A histidine near the N terminus of the phosphohistidine phosphatase SixA marked the target site, in a polar pocket shared with a second histidine and two arginines. A 70-residue minibinder met this site with two helices. All structures and binding effects described here were predicted by computation, and none was measured in a laboratory.

Target sequence: MKLYLVQHGEAKREEEDPARPLTDKGREEARRIARYIAKAGVSVDKILHSGKLRAAQTAEIMAEALSPRGGVEQADGLDPLADPQIWADRLRTLKEDLMLVGHLPHLSRLASLLLTGRTDLEPIKFRMAGVVCLERDESGKWSLLWAIRPELVA

Starting binder: SEAEEALRKEIDRVTEEIMAEFRDRIERVFENFRKQNPDISYADLRREYEEYVRSIREDMRDAVKEKLEQ

A model of the two together, with the target as the first chain:
């Protein structure tokens, strides 16, 4: 199965808007990435997000380009300080391709846990609106397939 | 109010405490970034570092605030 990890796009500061929606830059970066990976043939069955407005908005932008059959939903365990073991356990047996839109440090710890068995090695530098693609093989082993960030695409 | 100010200070204190636990990992990420970009200017490297740390801190602060206000 393929797993796509997305840090939400750039968001407004709490002082500017307490709901912390995406900035215009955050929306533009997320749209650019979403269109690129859709054109490259990326497909997901469902997009899940933390429920924070900035994560939900990023997820909807991804869905506009990817048209996931299972749609966009909020899921537990994607908050910034969530225990990465929660999703590591859920992902052990899932067969569908998923995109998770969330936050640091959670996403970085989750990726480290899946790839290395440890939460503290941090093998990937996440980027807001960037996409990290991981794959679980038939033996249950995880590999990094690719990572892309907005600066690399037009 | 004094209560609102005290809560704000506690949120910030706890946030920085957790950020300190992540310091070694953040430094490791940026050591690798610097090695892979040997021609990067100091100004650009500092900007990349500050943006990365800020994104983590702001999300972490939101999570801490949510827990302490419950």
């Amino acid at each position: 199965m393929k797993l796509y990890l997305v840090q939400h796009g750039e968001a407004k500061r709490e002082e500017e808007d307490p709901a912390r929606p995406l900035t215009d830059k955050g929306r533009e970066e997320a749209r650019r990435i979403a269109r690129y990976i859709a054109k490259a043939g990326v497909s997901v069955d469902k997009i899940l997000h933390s429920g924070k407005l900035r994560a939900a908005q990023t997820a909807e932008i991804m869905a506009e380009a990817l048209s996931p059959r299972g749609g966009v939903e909020q899921a537990d365990g994607l908050d910034p300080l969530a225990d990465p073991q929660i999703w590591a356990d859920r992902l052990r047996t899932l067969k569908e391709d998923l995109m998770l839109v969330g936050h640091l440090p959670h996403l970085s710890r989750l990726a480290s846990l899946l790839l290395t068995g440890r939460t503290d090695l941090e093998p990937i530098k996440f980027r807001m609106a960037g996409v990290v693609c991981l794959e679980r093989d038939e033996s249950g082993k995880w590999s990094l397939l690719w990572a892309i960030r907005p600066e690399l695409v037009a | 109010s004094e209560a609102e100010e005290a809560l704000r200070k506690e949120i910030d204190r706890v946030t920085e405490e957790i950020m300190a636990e992540f310091r070694d990992r953040i430094e490791r990420v940026f050591e690798n970034f610097r090695k892979q970009n040997p021609d990067i200017s100091y100004a650009d490297l500092r900007r990349e570092y500050e943006e990365y740390v800020r994104s983590i801190r702001e999300d972490m602060r939101d999570a801490v605030k949510e827990k302490l206000e419950q």

Binder helix 2 ran across the pocket formed by target H8, H103, R20 and R54, while helix 1 lay along target P105, R109, E122 and K125. Each mutant carried replacements in the binder and was compared with the reference, the best design up to that point.

## Mutant 1: F22M and D59S

The pair F22M and D59S ranked far worse than the starting binder. Binder F22 had rested against target P105 and R109, while D59 had hydrogen-bonded to target H8 and H103 and formed salt bridges with R20 and R54. The mutant could not be placed reliably. Losing the carboxylate was a plausible cause, though the replacements were not separated.

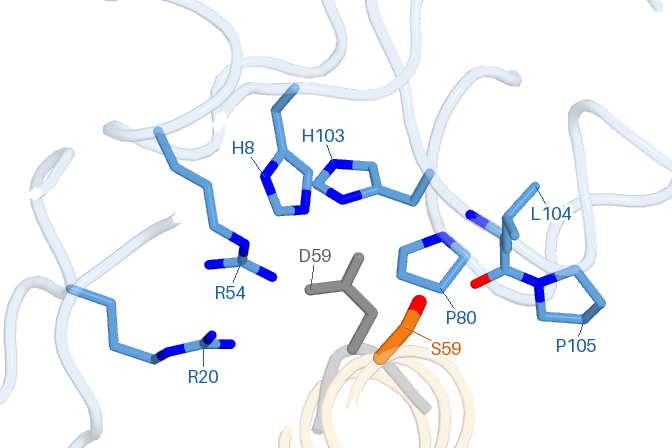
D59S overlaid on the reference pose, with the old side chain gray, the new one orange, and target residues including H8, R20, R54 and H103 blue. Here and below, any dashes link polar atoms that lie close in one sampled model; the text follows the consensus of the predictions, so the two can differ.

## Mutant 2: F22L

F22L was predicted to strengthen binding greatly, and this mutant became the reference. The leucine kept the contact with target P105 but no longer reached R109. On helix 2, binder D62 switched its salt bridge from target R20 to K52 and left the like-charged E14, while binder D59 lost contact with target P80. These shifts did not clearly explain so large a gain.

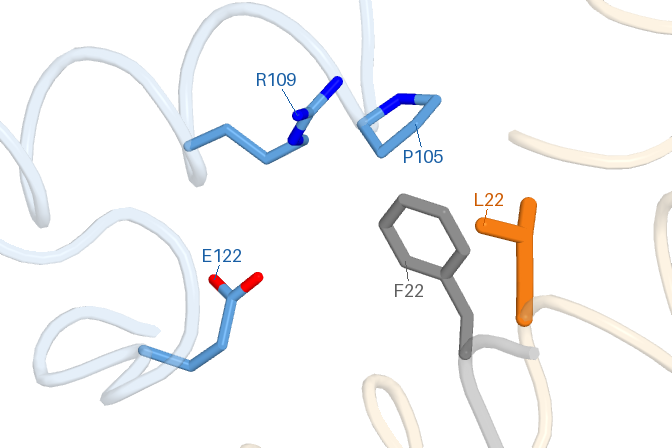
F22L beside target P105, R109 and E122.

## Mutant 3: D59W and M60L

Combining D59W with M60L brought a large predicted loss. Binder D59 had engaged the pocket's histidines and arginines, and M60 had touched target L81; the mutant had no dependable binding mode. A bulky, neutral indole probably suited the pocket poorly, but the leucine may also have contributed.

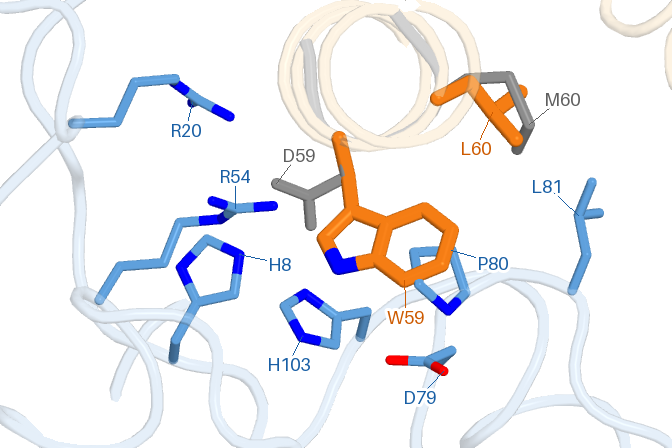
D59W and M60L overlaid on the reference pose, near target H8, R20, R54, L81 and H103.

## Mutant 4: D62L

On its own, D62L ranked far worse. Binder D62, one helical turn beyond D59, had formed salt bridges with target K52 and R54. Leucine could offer no charge to either, which may explain why the modelled complex became uncertain.

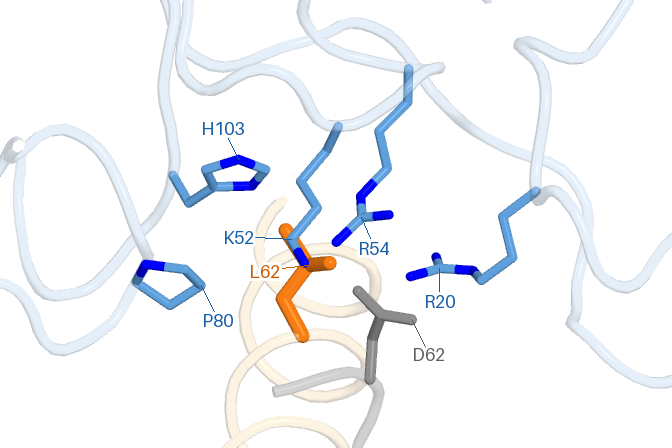
D62L overlaid on the reference pose, among target R20, K52 and R54.

## Mutant 5: R25Q and D59N

Together, R25Q and D59N were predicted to weaken binding sharply. Binder R25 had paired with target E122 and hydrogen-bonded to the T119 backbone, despite lying near the positive R109. No trustworthy placement emerged. Asparagine nearly preserved the shape of binder D59, suggesting that the pocket needed the charge itself, although R25Q confounded that reading.

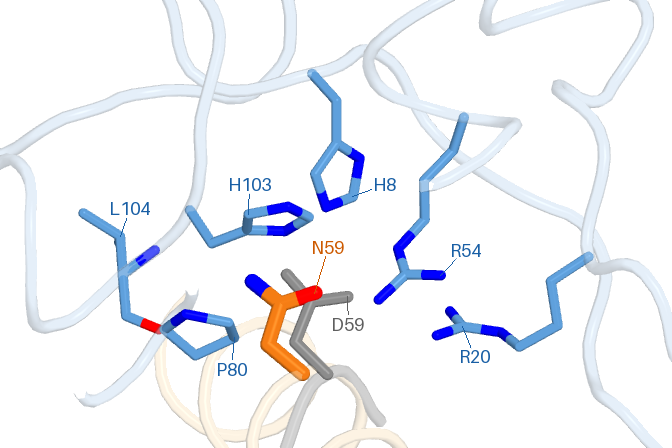
D59N overlaid on the reference pose, with target H8, R20, R54 and H103.

## Mutant 6: F30E and E48Q

A large predicted loss followed F30E and E48Q. Binder F30 on helix 1 had leaned on target K125, and binder E48 on helix 2 had formed salt bridges with target K125 and R149. The new contacts were too uncertain to read; losing the ring, the charge or both could have been responsible.

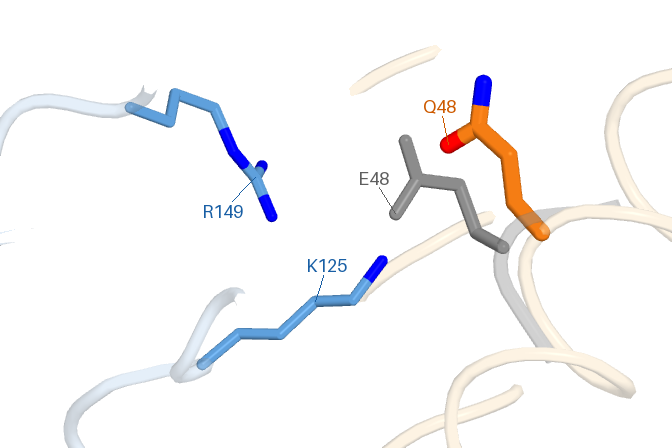
E48Q with target K125 and R149.

## Mutant 7: R28M and R61F

The mutant carrying R28M and R61F ranked far worse. Binder R28 had hydrogen-bonded to the backbone of target D120, whereas methionine simply lay against target E122. Binder R61 had formed a salt bridge with target E14, which phenylalanine merely touched. Trading polar bonds for nonpolar contact with acidic residues probably cost more than the added packing at target P80 and L81 returned.

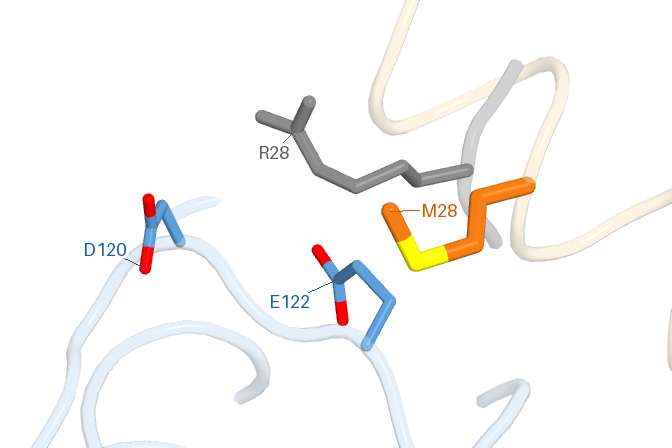
R28M next to target D120 and E122.

## Mutant 8: R25E and I56M

R25E with I56M ranked better, and both entered the reference. Reversing the charge at binder position 25 turned a likely repulsion from target R109 into a salt bridge, at the price of the bonds to target T119 and E122. Binder M56 kept isoleucine's contact with target L104 and also reached P105. Either replacement could have supplied the gain.

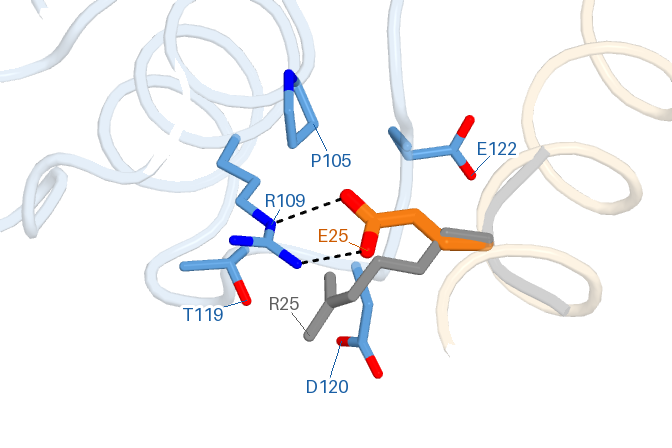
R25E among target R109, T119, D120 and E122.

## Mutant 9: E25F and V29Y

Introducing E25F and V29Y was predicted to weaken binding greatly. Binder E25 had paired with target R109, and binder V29 had fitted against target P123 and K125. The mutant found no convincing position, perhaps because two aromatic rings crowded this face of helix 1.

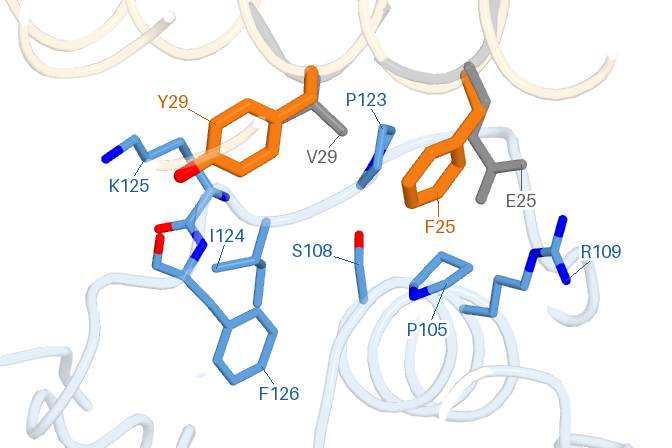
V29Y and E25F overlaid on the reference pose, near target R109, P123 and K125.

## Mutant 10: R61K and D62Y

With R61K and D62Y, the design ranked far worse. In the reference, binder R61 had paired with target E14, and binder D62 with target R20 and R54. The mutant's geometry was unreliable. Because lysine retained a positive charge and D62L had already fared badly, suspicion fell mainly on the tyrosine.

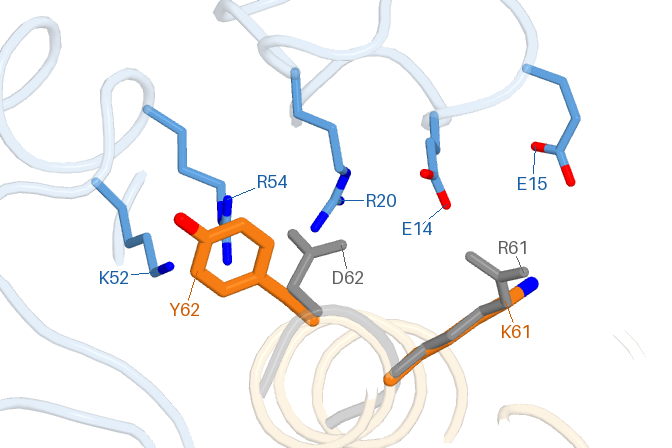
D62Y and R61K overlaid on the reference pose, with target E14, R20, K52 and R54.

## Mutant 11: E48W

The single replacement E48W produced a large predicted loss. Tryptophan removed a like-charge approach to target E151, but also the salt bridges to K125 and R149, and no credible complex resulted. Those attractions seemed to outweigh the repulsion, although the indole's bulk may have mattered too.

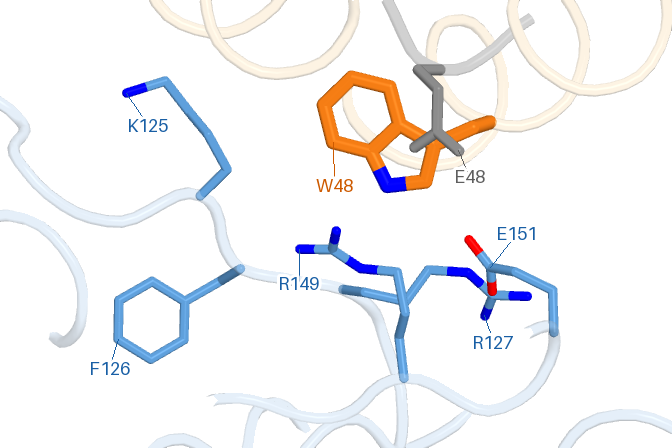
E48W beside target K125, R149 and E151.

## Mutant 12: M60H

M60H ranked far worse than the reference. Binder M60 had made a hydrophobic contact with target L81, and with histidine there the binder could not be positioned with confidence. A rigid, polar ring was presumably a poor partner for that leucine.

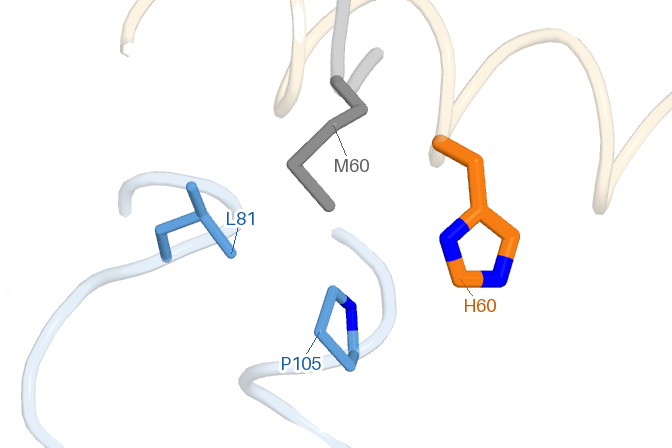
M60H near target L81 and P105.

## Mutant 13: D59Y

D59Y alone was predicted to weaken binding severely. The aspartate had linked target H8, H103, R20 and R54, and the tyrosine mutant lacked a well-defined placement. This result isolated binder position 59. Together with the serine, tryptophan and asparagine mutants, it pointed to a need for a compact, negative side chain.

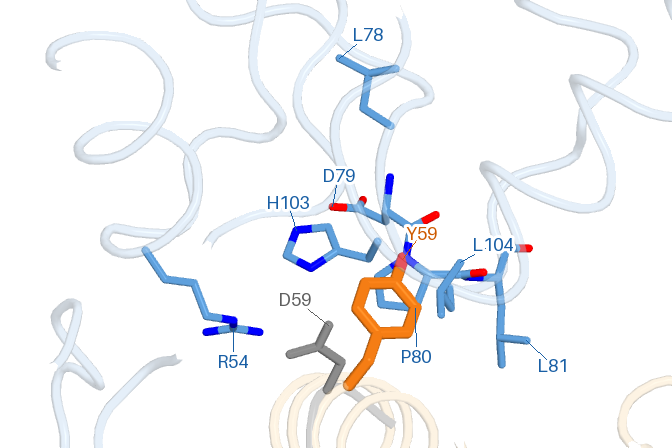
D59Y overlaid on the reference pose, near target R54, P80, L81 and H103.

## Mutant 14: N32Y

N32Y left the ranking essentially unchanged and was not carried forward. Binder N32 had only grazed target L121, E122 and P123, whereas tyrosine settled against E122, P123 and I124. Closer packing along this loop thus brought no evident predicted benefit.

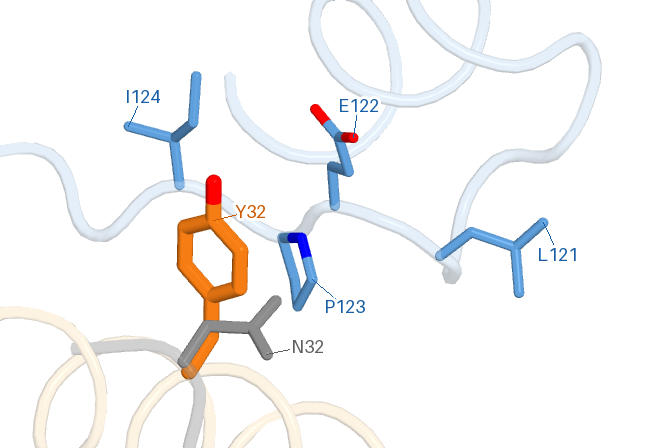
N32Y alongside target L121, E122, P123 and I124.

## Mutant 15: L22Y and M60V

L22Y and M60V gave a predicted gain, and this mutant became the reference. Binder Y22 touched target R109 as well as P105, while binder V60 preserved the contact with target L81. Nearby, binder E25 kept its salt bridge but came closer to target D120 and E122. The original F22 had touched the same residues as Y22 yet ranked far below leucine, so reaching R109 did not by itself explain the gain, and neither replacement could be credited alone.

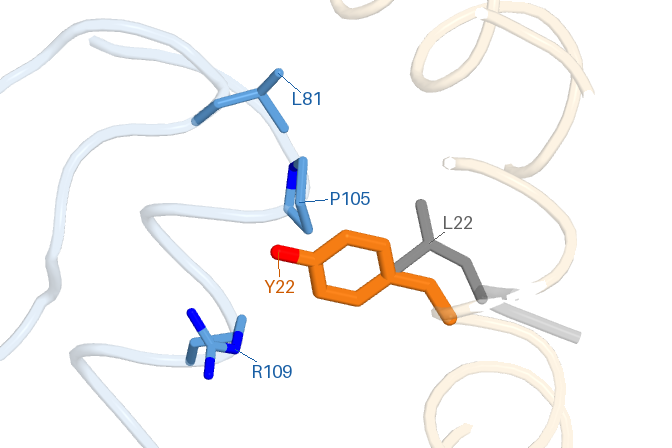
L22Y with target L81, P105 and R109.

## Mutant 16: E25S and S55N

The pair E25S and S55N ranked about level with the reference, which was retained. Binder S25 lost the salt bridge to target R109 and only brushed E122. Binder N55 stayed against target M128 but lost serine's hydrogen bond to target Q7. Either these bonds contributed little, or other shifts compensated, such as binder D62 exchanging target R20 for K52 and leaving E14.

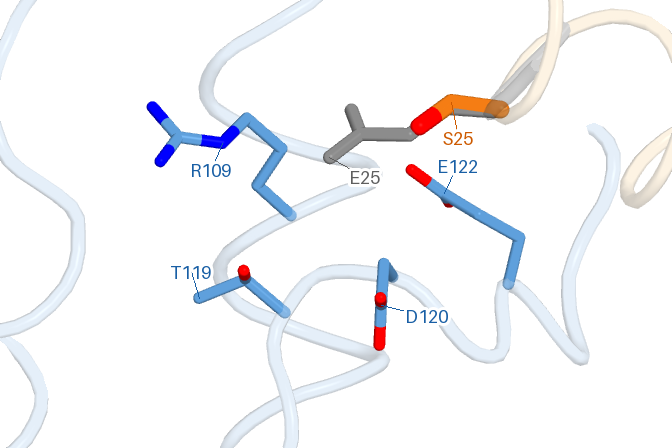
E25S near target R109, T119, D120 and E122.

## What the predictions favored

The best design overall was mutant 15, which ranked far better than the starting binder and differed from it by F22Y, R25E, I56M and M60V.

Final binder: SEAEEALRKEIDRVTEEIMAEYRDEIERVFENFRKQNPDISYADLRREYEEYVRSMREDVRDAVKEKLEQ

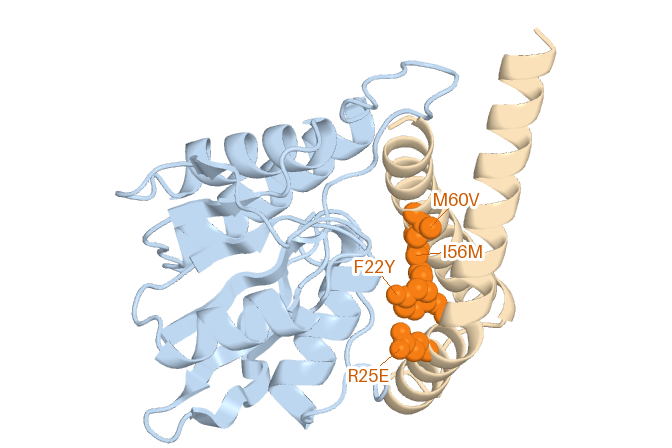
The final complex, with the target pale blue, the binder pale orange and the side chains that differed from the start as orange spheres.

Above all, the predictions favored three acidic residues on binder helix 2: D59 against target H8, H103, R20 and R54; D62 beside target R54 and either R20 or K52; and E48 against target K125 and R149. At each, a lone uncharged replacement caused a large predicted loss.

Around these anchors, the predictions favored nonpolar packing, with binder M56 on target L104 and P105, and valine or methionine at binder position 60 on target L81. Binder position 22 did well with leucine, or with tyrosine when accompanied by V60. Glutamate or serine served at binder position 25, each tested with another replacement, so avoiding a positive charge near target R109 may have mattered more than forming a salt bridge.

The choices to avoid were neutral or bulky side chains at the three acidic anchors and histidine at binder position 60. The predictions also disfavored placing aromatic rings at both binder positions 25 and 29, or exchanging both binder R28 and R61 for hydrophobic residues where they faced acidic loops of the target.